# Designing a nanobody against a bacterial DUF4303 domain-containing protein

The target, a DUF4303 domain-containing protein from bacteria: MEWKEVTTKIYESTKRAFGDLMHSRADEQFYAYALYTDSSAMTVVPAANSVQGLERRFTEEEDKSAASLAYYKWATSEWFYEAWQDDEFSHISDELRDYLFSSNFSDQNDEDQYRKRVLQSMIEALKKLDDEGFFGEGEAREKLVLFITLTDDDSAEAVENESAQILNSASAYEKFVGRYENAG

The starting nanobody, numbered sequentially rather than by an antibody scheme: QVQLVESGGGLVQAGGSLRLSCAASESTFIILGMGWFRQAPGPEREFVATIEVDSGSTYYRNSVKGRFTISRDNAKNTVYLQMNNMKPEDTAVYYCAARVKPSPYSNERRTYWGQGTQVTVSS

Structure prediction before any mutation:
Amino acid sequence: MEWKEVTTKIYESTKRAFGDLMHSRADEQFYAYALYTDSSAMTVVPAANSVQGLERRFTEEEDKSAASLAYYKWATSEWFYEAWQDDEFSHISDELRDYLFSSNFSDQNDEDQYRKRVLQSMIEALKKLDDEGFFGEGEAREKLVLFITLTDDDSAEAVENESAQILNSASAYEKFVGRYENAG
Amino acid sequence: QVQLVESGGGLVQAGGSLRLSCAASESTFIILGMGWFRQAPGPEREFVATIEVDSGSTYYRNSVKGRFTISRDNAKNTVYLQMNNMKPEDTAVYYCAARVKPSPYSNERRTYWGQGTQVTVSS
């Protein structure tokens, strides 16, 4: 597996998908961008949400509690721009699946290393875009949170927190890591 | 020790349909997922479609989305590939694959392959 090429492909696809979103919804205030995969790490999928997107989705929710708001704000499966232009990533997902099915793992460590490497490539791609100023600078950037997550996996919150610590300022990370505490 | 038996290949005209079947032998091995791969002359084997056993989630190569449908009969450990609106570029040997583990507690993962079945789409 050529992992630097995988990272480059994720970077390019992310730039196209989120760039298209930023252009198409230039009148909205985005607060988060994420990439996610499944528990077997066979996919790479983009997700984003804006204040306006959150408001539109949460308006339909009967439960108006702080806990409910925190859920809709941070659960990527509920985001208004979940999977935006995900076809930009289909060739990457095809390559991951080709690799996984052609691989025999003699123990869980080999499969665990594969999953970690996919997550690392996703983090590296977002970080490269951020280092280039793609997500803005200064106060505008400080209002955004970048992170990686998993679908249908108990470790999703840990992956979100770890990636957010790498991808954001200490101040933004401190707010993010406490995102569910005021819901209690 | 999983044997996969493919059937349903053959010759079809462009725009036609074929359905492939793949039955997995009874085994103590736990099937985690099954799928179809294909190989045309020259290029390496490429992913076509997969289905996960536990979740039922399906995944497709972009070039076959909307034309091909993978499904599974859980009771028979059989996977199917319905191929519609076929094109000459779909011509290949189609291989069934199963990703397995030897027992419920094993960390080992292995892929077993069928013998392949020829699919030819004439223009």

All structures and binding outcomes here are computational predictions, and none has been measured.

1. Is predicted binding to the target diminished in the N107P/T111V variant? Yes, it is diminished. Both substitutions remove polar side chains from the binder's CDR3 loop, and proline also restricts the backbone. Neither design can be placed reliably on the target, so contacts cannot explain the drop. The starting sequence remains the parent, the best design so far.

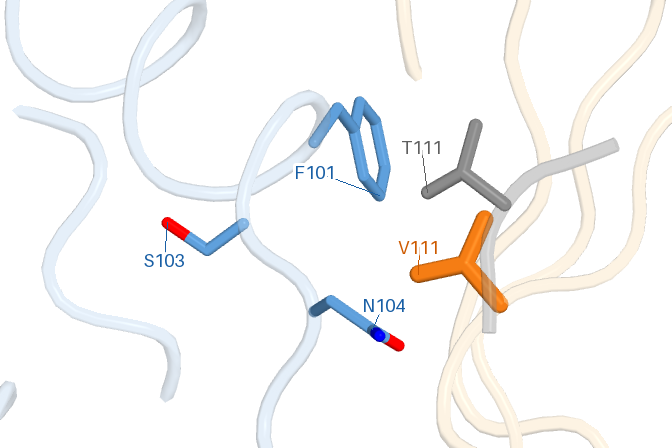
The binder's T111V near target F101, S103 and N104, with the old side chain gray, the new one orange and target residues blue. Here and below, any dashes link polar atoms that lie close in one sampled model; the discussion ignores those that don't recur across predictions.

2. We need a binder at least as good as the parent. Is R99Y/R110K predicted to clear that bar? No, it falls short. One CDR3 arginine becomes an uncharged aromatic residue, while the other keeps its charge as lysine. The binding position is still uncertain, and we cannot tell which substitution is responsible.

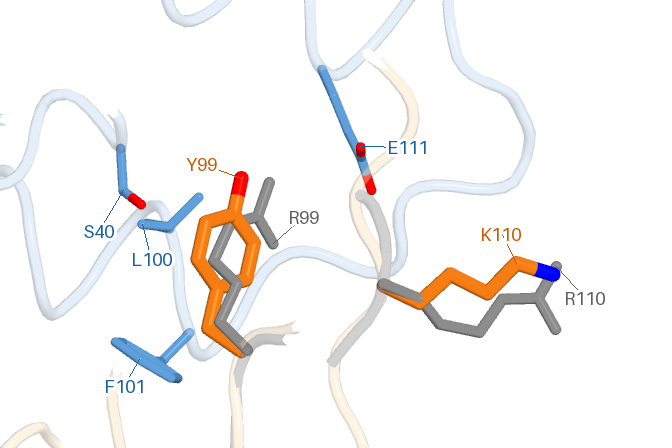
The binder's R99Y/R110K near target S40, L100, F101 and E111.

3. Does T111V alone weaken or strengthen predicted binding? It weakens it. Valine has nearly the shape of threonine but carries a methyl in place of the hydroxyl. That hints at a use for the hydroxyl, although neither model is reliable enough to identify a partner.

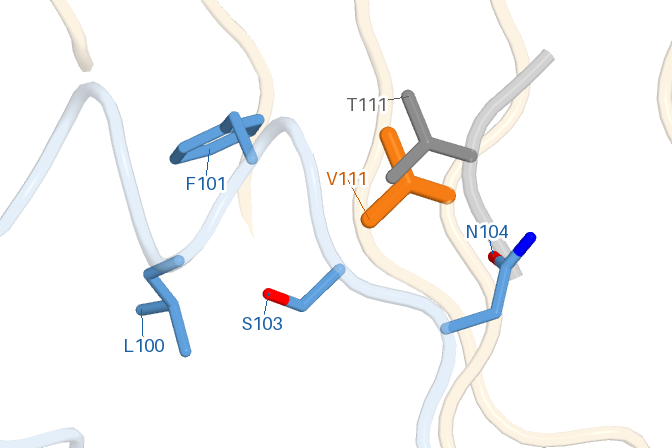
The binder's T111V near target L100, F101, S103 and N104.

4. Does modelled binding drop with S106N? Yes, it drops. A small CDR3 hydroxyl gives way to a larger amide. With no settled placement before or after, the cause is unclear.

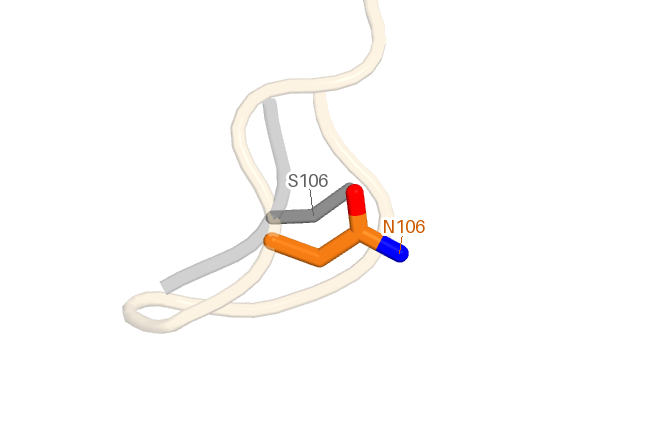
The binder's S106N, with no target residue close enough to be drawn.

5. Is R109L expected to bind at least as well as the parent? No, it falls short. Leucine replaces a charged CDR3 side chain with a hydrophobic one, and again there are no dependable contacts to interpret. The starting sequence is still the parent.

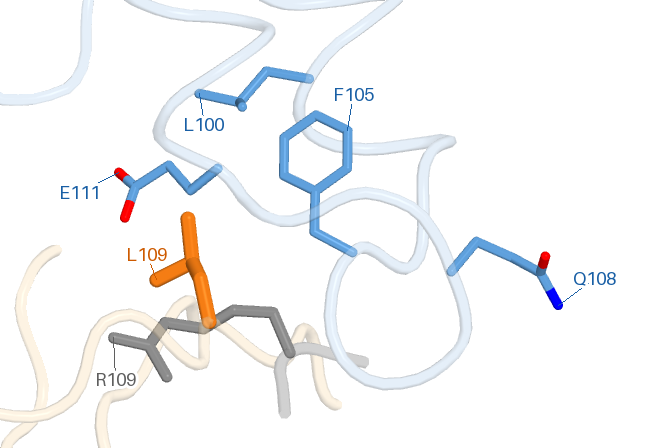
The binder's R109L near target L100, F105, Q108 and E111.

6. Does T50I weaken or strengthen computed binding? It strengthens it. The nanobody now takes up a credible position, with I50 in CDR2 resting against R97 and F101 on a target helix. Isoleucine is branched like threonine but larger and entirely nonpolar, which probably suits the phenylalanine ring and the hydrocarbon stretch of the arginine. This variant becomes the parent.

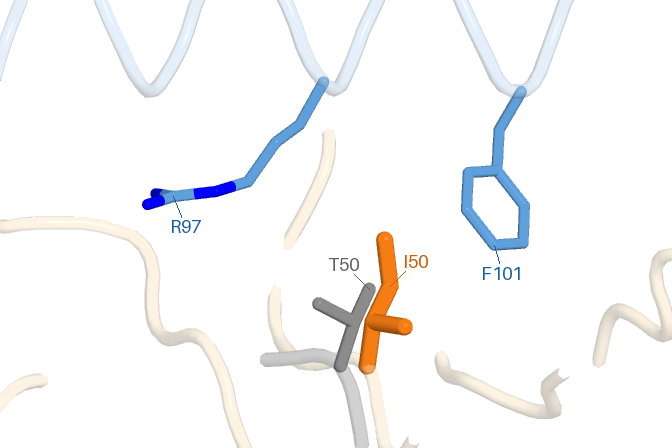
The binder's T50I near target R97 and F101.

7. Is predicted binding diminished by Y59K/R99T? Yes, greatly, and the binder no longer has a well-defined placement. In the parent, Y59 in CDR2 lies against target M42 and R97. The binder's R99, in CDR3, hydrogen-bonds to the backbone of target L100 and S103, contacts F101 and F105, and forms a salt bridge with E111. Threonine has neither the reach nor the charge to do all that, and lysine at 59 may repel target R97. Either could explain the loss, and both are discarded.

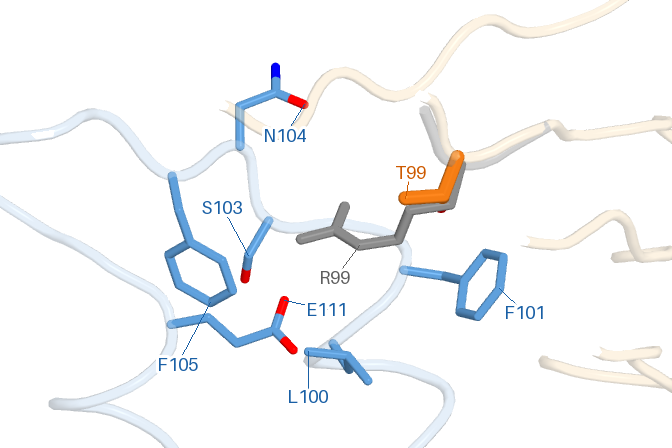
The binder's R99T near target L100, F101, S103, F105 and E111.

8. With I50 in place, does T111V meet the parent's standard in the prediction? No, it falls short, and its placement becomes uncertain. This time we can see what the binder's T111 does: its side chain hydrogen-bonds to the backbone of target F101, and its own backbone bonds to target N104. Valine cannot make the first of those bonds, a likely reason for the decline.

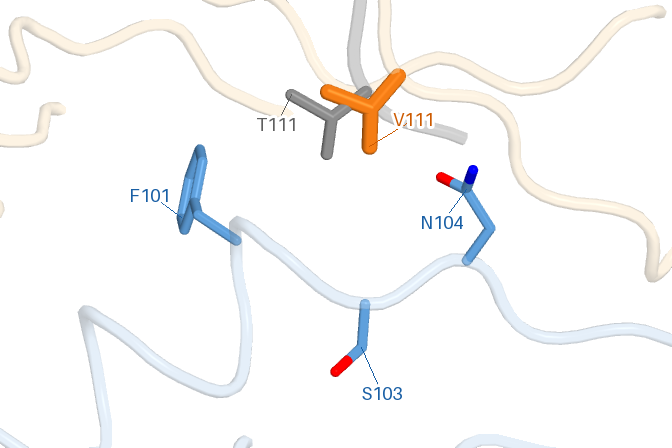
The binder's T111V near target F101, S103 and N104.

9. Is R109S predicted to weaken or strengthen binding? To strengthen it. The binder's R109 lay against target F105, and their backbones shared a hydrogen bond. Serine gives up the side-chain packing, keeps the backbone bond and adds a hydrogen bond to target E111. Nearby, binder R99 loses its bonds to the backbone of target L100 and S103 and its contact with F105, but now rests on L100. Binder E52 and N107 gain contact with target M42 and D110, respectively. A small polar residue may let the loop settle more closely, and S109 is carried forward.

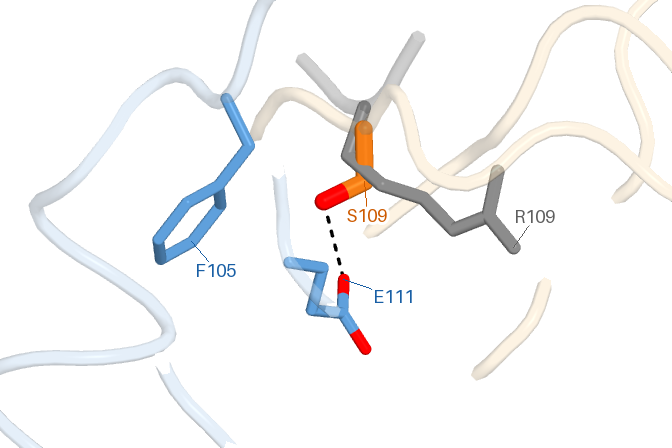
The binder's R109S near target F105 and E111.

10. Is computed binding diminished in the G33E/Y59Q variant? No, it is enhanced. G33 in CDR1 only grazed target F101, whereas glutamate reaches a target loop, hydrogen-bonding to S40 and lying against M42. At binder position 59, tyrosine's packing against target M42, T43 and R97 is exchanged for a hydrogen bond from glutamine to R97. There are apparent costs: binder E52 now sits near the similarly charged target D38, and the backbone of binder F47 loses its bond to target D98. The credit cannot be split between the substitutions, and both enter the new parent.

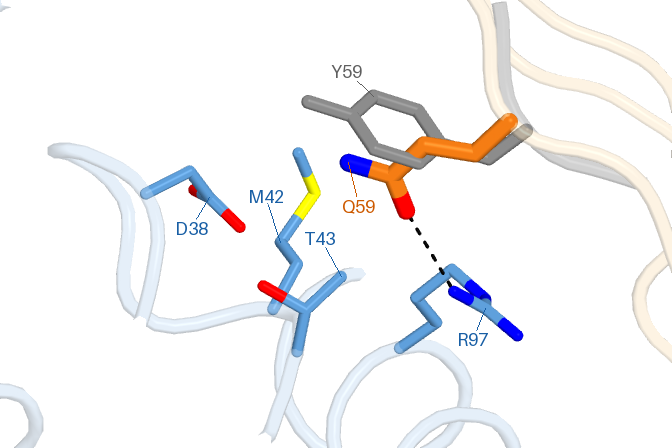
The binder's Y59Q near target D38, M42, T43 and R97.

11. Is S109K expected to hold its own against the parent? No, it falls far short. A lysine beside target E111 might seem attractive, but the model can no longer position the binder with confidence. Serine's hydrogen bond to that glutamate, alongside the backbone bond to target F105, may depend on a close fit that a long side chain disturbs.

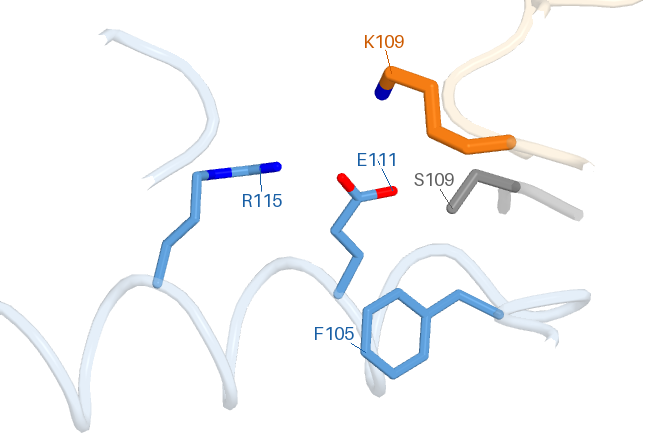
The binder's S109K near target F105, E111 and R115.

12. Does E33A/S109R weaken or strengthen modelled binding? It weakens it. Alanine gives up the contacts with target S40 and M42 and finds no lasting replacement. Arginine at 109 keeps the backbone bond to target F105, packs against that residue and forms a salt bridge with target E111. Binder R99 regains its bonds to the backbone of target L100 and S103, but loses its own salt bridge to E111. Binder N107 also loses its backbone bond to E111, and binder N62 its bond to target S90. The two arginines may be competing for one glutamate, though the loss of E33 could matter as well.

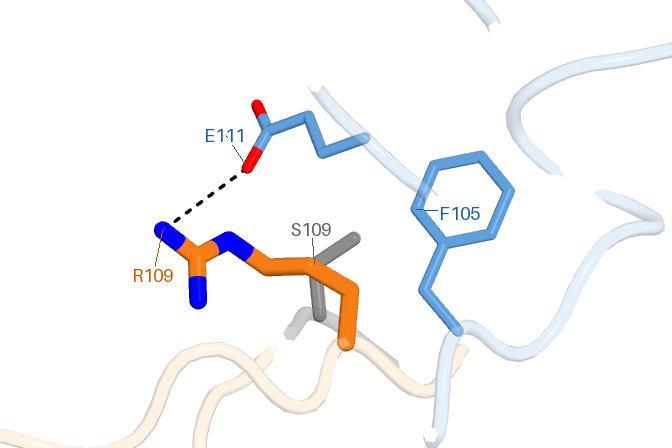
The binder's S109R near target F105 and E111.

13. Does predicted binding suffer with T111R? Yes, severely. The arginine hydrogen-bonds to target S40, packs against L100 and F101, and forms a salt bridge with E111. However, binder R99 already engages those residues in the parent, and threonine's bonds to the target's F101 backbone and N104 are gone. Farther away, binder I50 loses contact with target R97, and binder R61 switches its salt bridge from target D94 to D98. The bulky side chain probably shifts the whole binder, at a cost its new contacts do not repay.

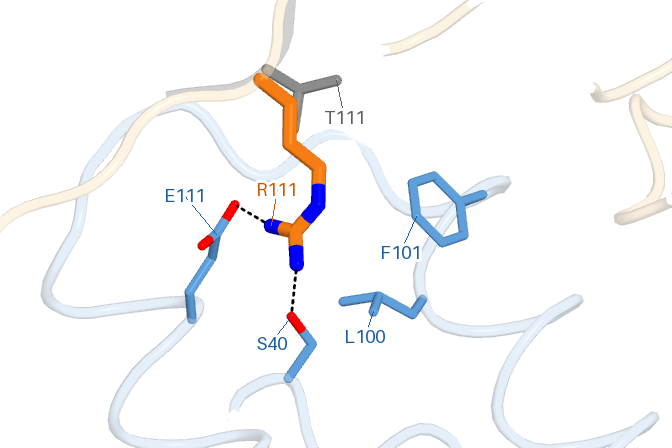
The binder's T111R near target S40, L100, F101 and E111.

14. Does Q59M clear the bar set by the parent's predicted binding? No, it falls short. Methionine lies against target D38, M42 and T43 but gives up glutamine's hydrogen bond to R97, and binder N62 loses its bond to target S90. A neutral hydrogen-bonding partner for R97 seems more useful here than added packing.

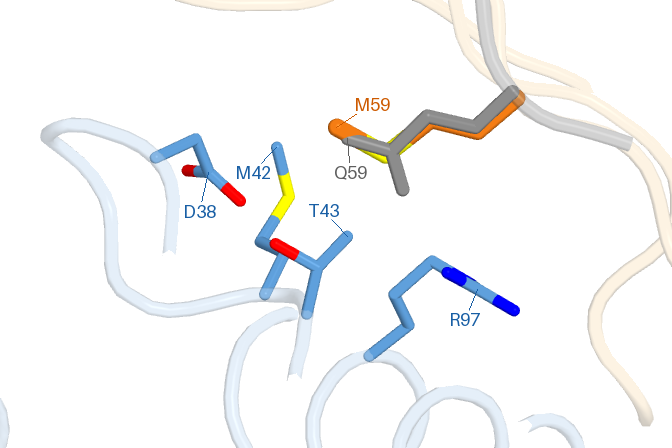
The binder's Q59M near target D38, M42, T43 and R97.

15. Is S109R/R110K computed to weaken or strengthen binding? To weaken it. Arginine at 109 again contacts target F105 and forms a salt bridge with E111, while lysine at 110 only brushes target N104, against which R110 had packed. Binder Q59 and K65 gain polar contacts with target D38 and D86, respectively, but binder E33, I50 and N107 lose their packing against target M42, R97 and D110. The result fits a preference for serine at 109, although lysine may share the blame.

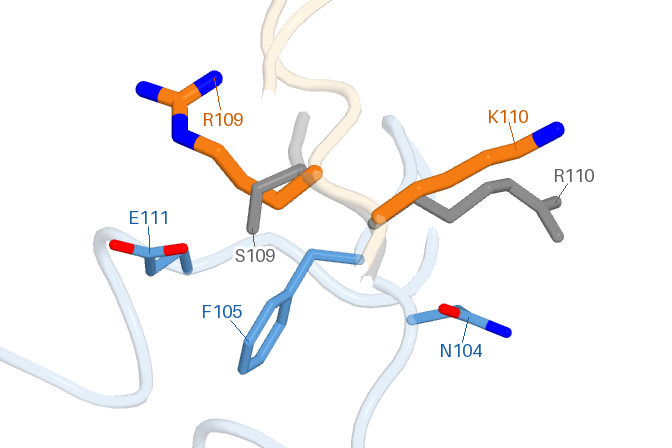
The binder's S109R/R110K near target N104, F105 and E111.

16. Is predicted binding diminished in the I50W/N107W variant? Yes, sharply, and no reliable placement remains. In the parent, binder I50 fits against target M42, R97 and F101. Binder N107, in CDR3, rests on target D110 and D112, shares a backbone bond with E111 and hydrogen-bonds to R115. Tryptophan may be too large for the first site and poorly matched to the charged second one, but the two effects cannot be separated.

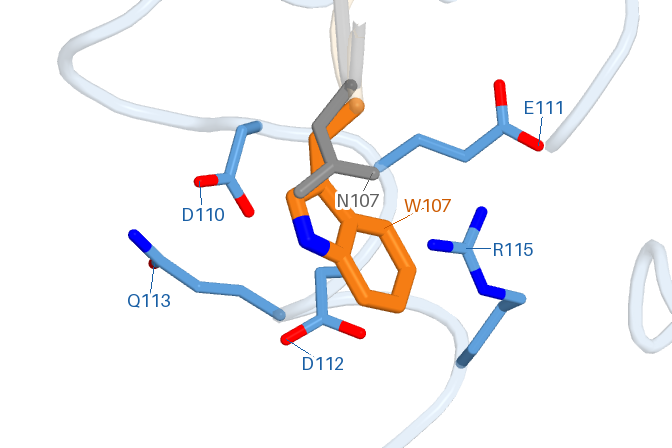
The binder's N107W near target D110, E111, D112 and R115.

The best design overall is the one from round 10, carrying G33E/T50I/Y59Q/R109S. It is predicted to bind far better than the starting nanobody, with moderate confidence in the modelled interface.

Its sequence: QVQLVESGGGLVQAGGSLRLSCAASESTFIILEMGWFRQAPGPEREFVAIIEVDSGSTQYRNSVKGRFTISRDNAKNTVYLQMNNMKPEDTAVYYCAARVKPSPYSNESRTYWGQGTQVTVSS

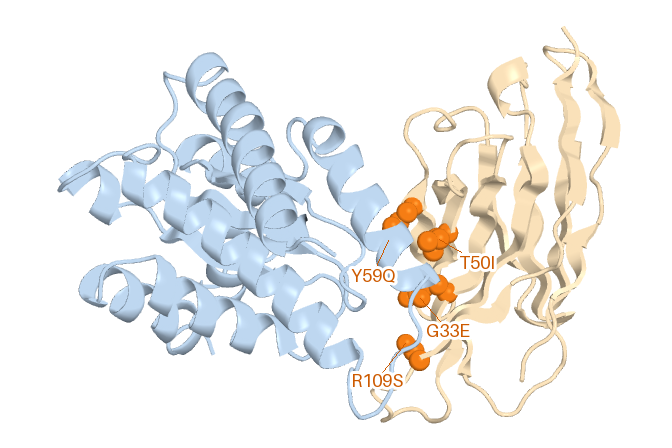
The final complex, with the target pale blue, the binder pale orange and the side chains that differ from the start shown as orange spheres.

What does this target want from a binder? The predictions favor nonpolar cover for target F101, supplied chiefly by binder F37, I50, A97 and W113. At position 50, a medium-sized hydrophobic side chain also reaches target M42 and R97. Around this core they favor well-placed polar groups on the binder: glutamine at 59 for target R97, serine at 109 for target E111, and threonine at 111 for the target's F101 backbone.

The modelled interface also uses binder E33 at target S40 and M42, binder R99 at target S40, L100, F101 and E111, and binder N107 at target D110 to R115. These three were changed only alongside other positions, so their individual value is less certain. Binder framework residues R61 and N62 add bonds to target D94 and S90.

The predictions argue against removing the hydroxyl at 111, putting long cationic side chains at 109 or 111, trading the amide at 59 for methionine, and installing tryptophans at 50 and 107 together. Although the target surface is rich in acidic residues, the models favor a close fit with the existing hydrogen bonds preserved over extra positive charge.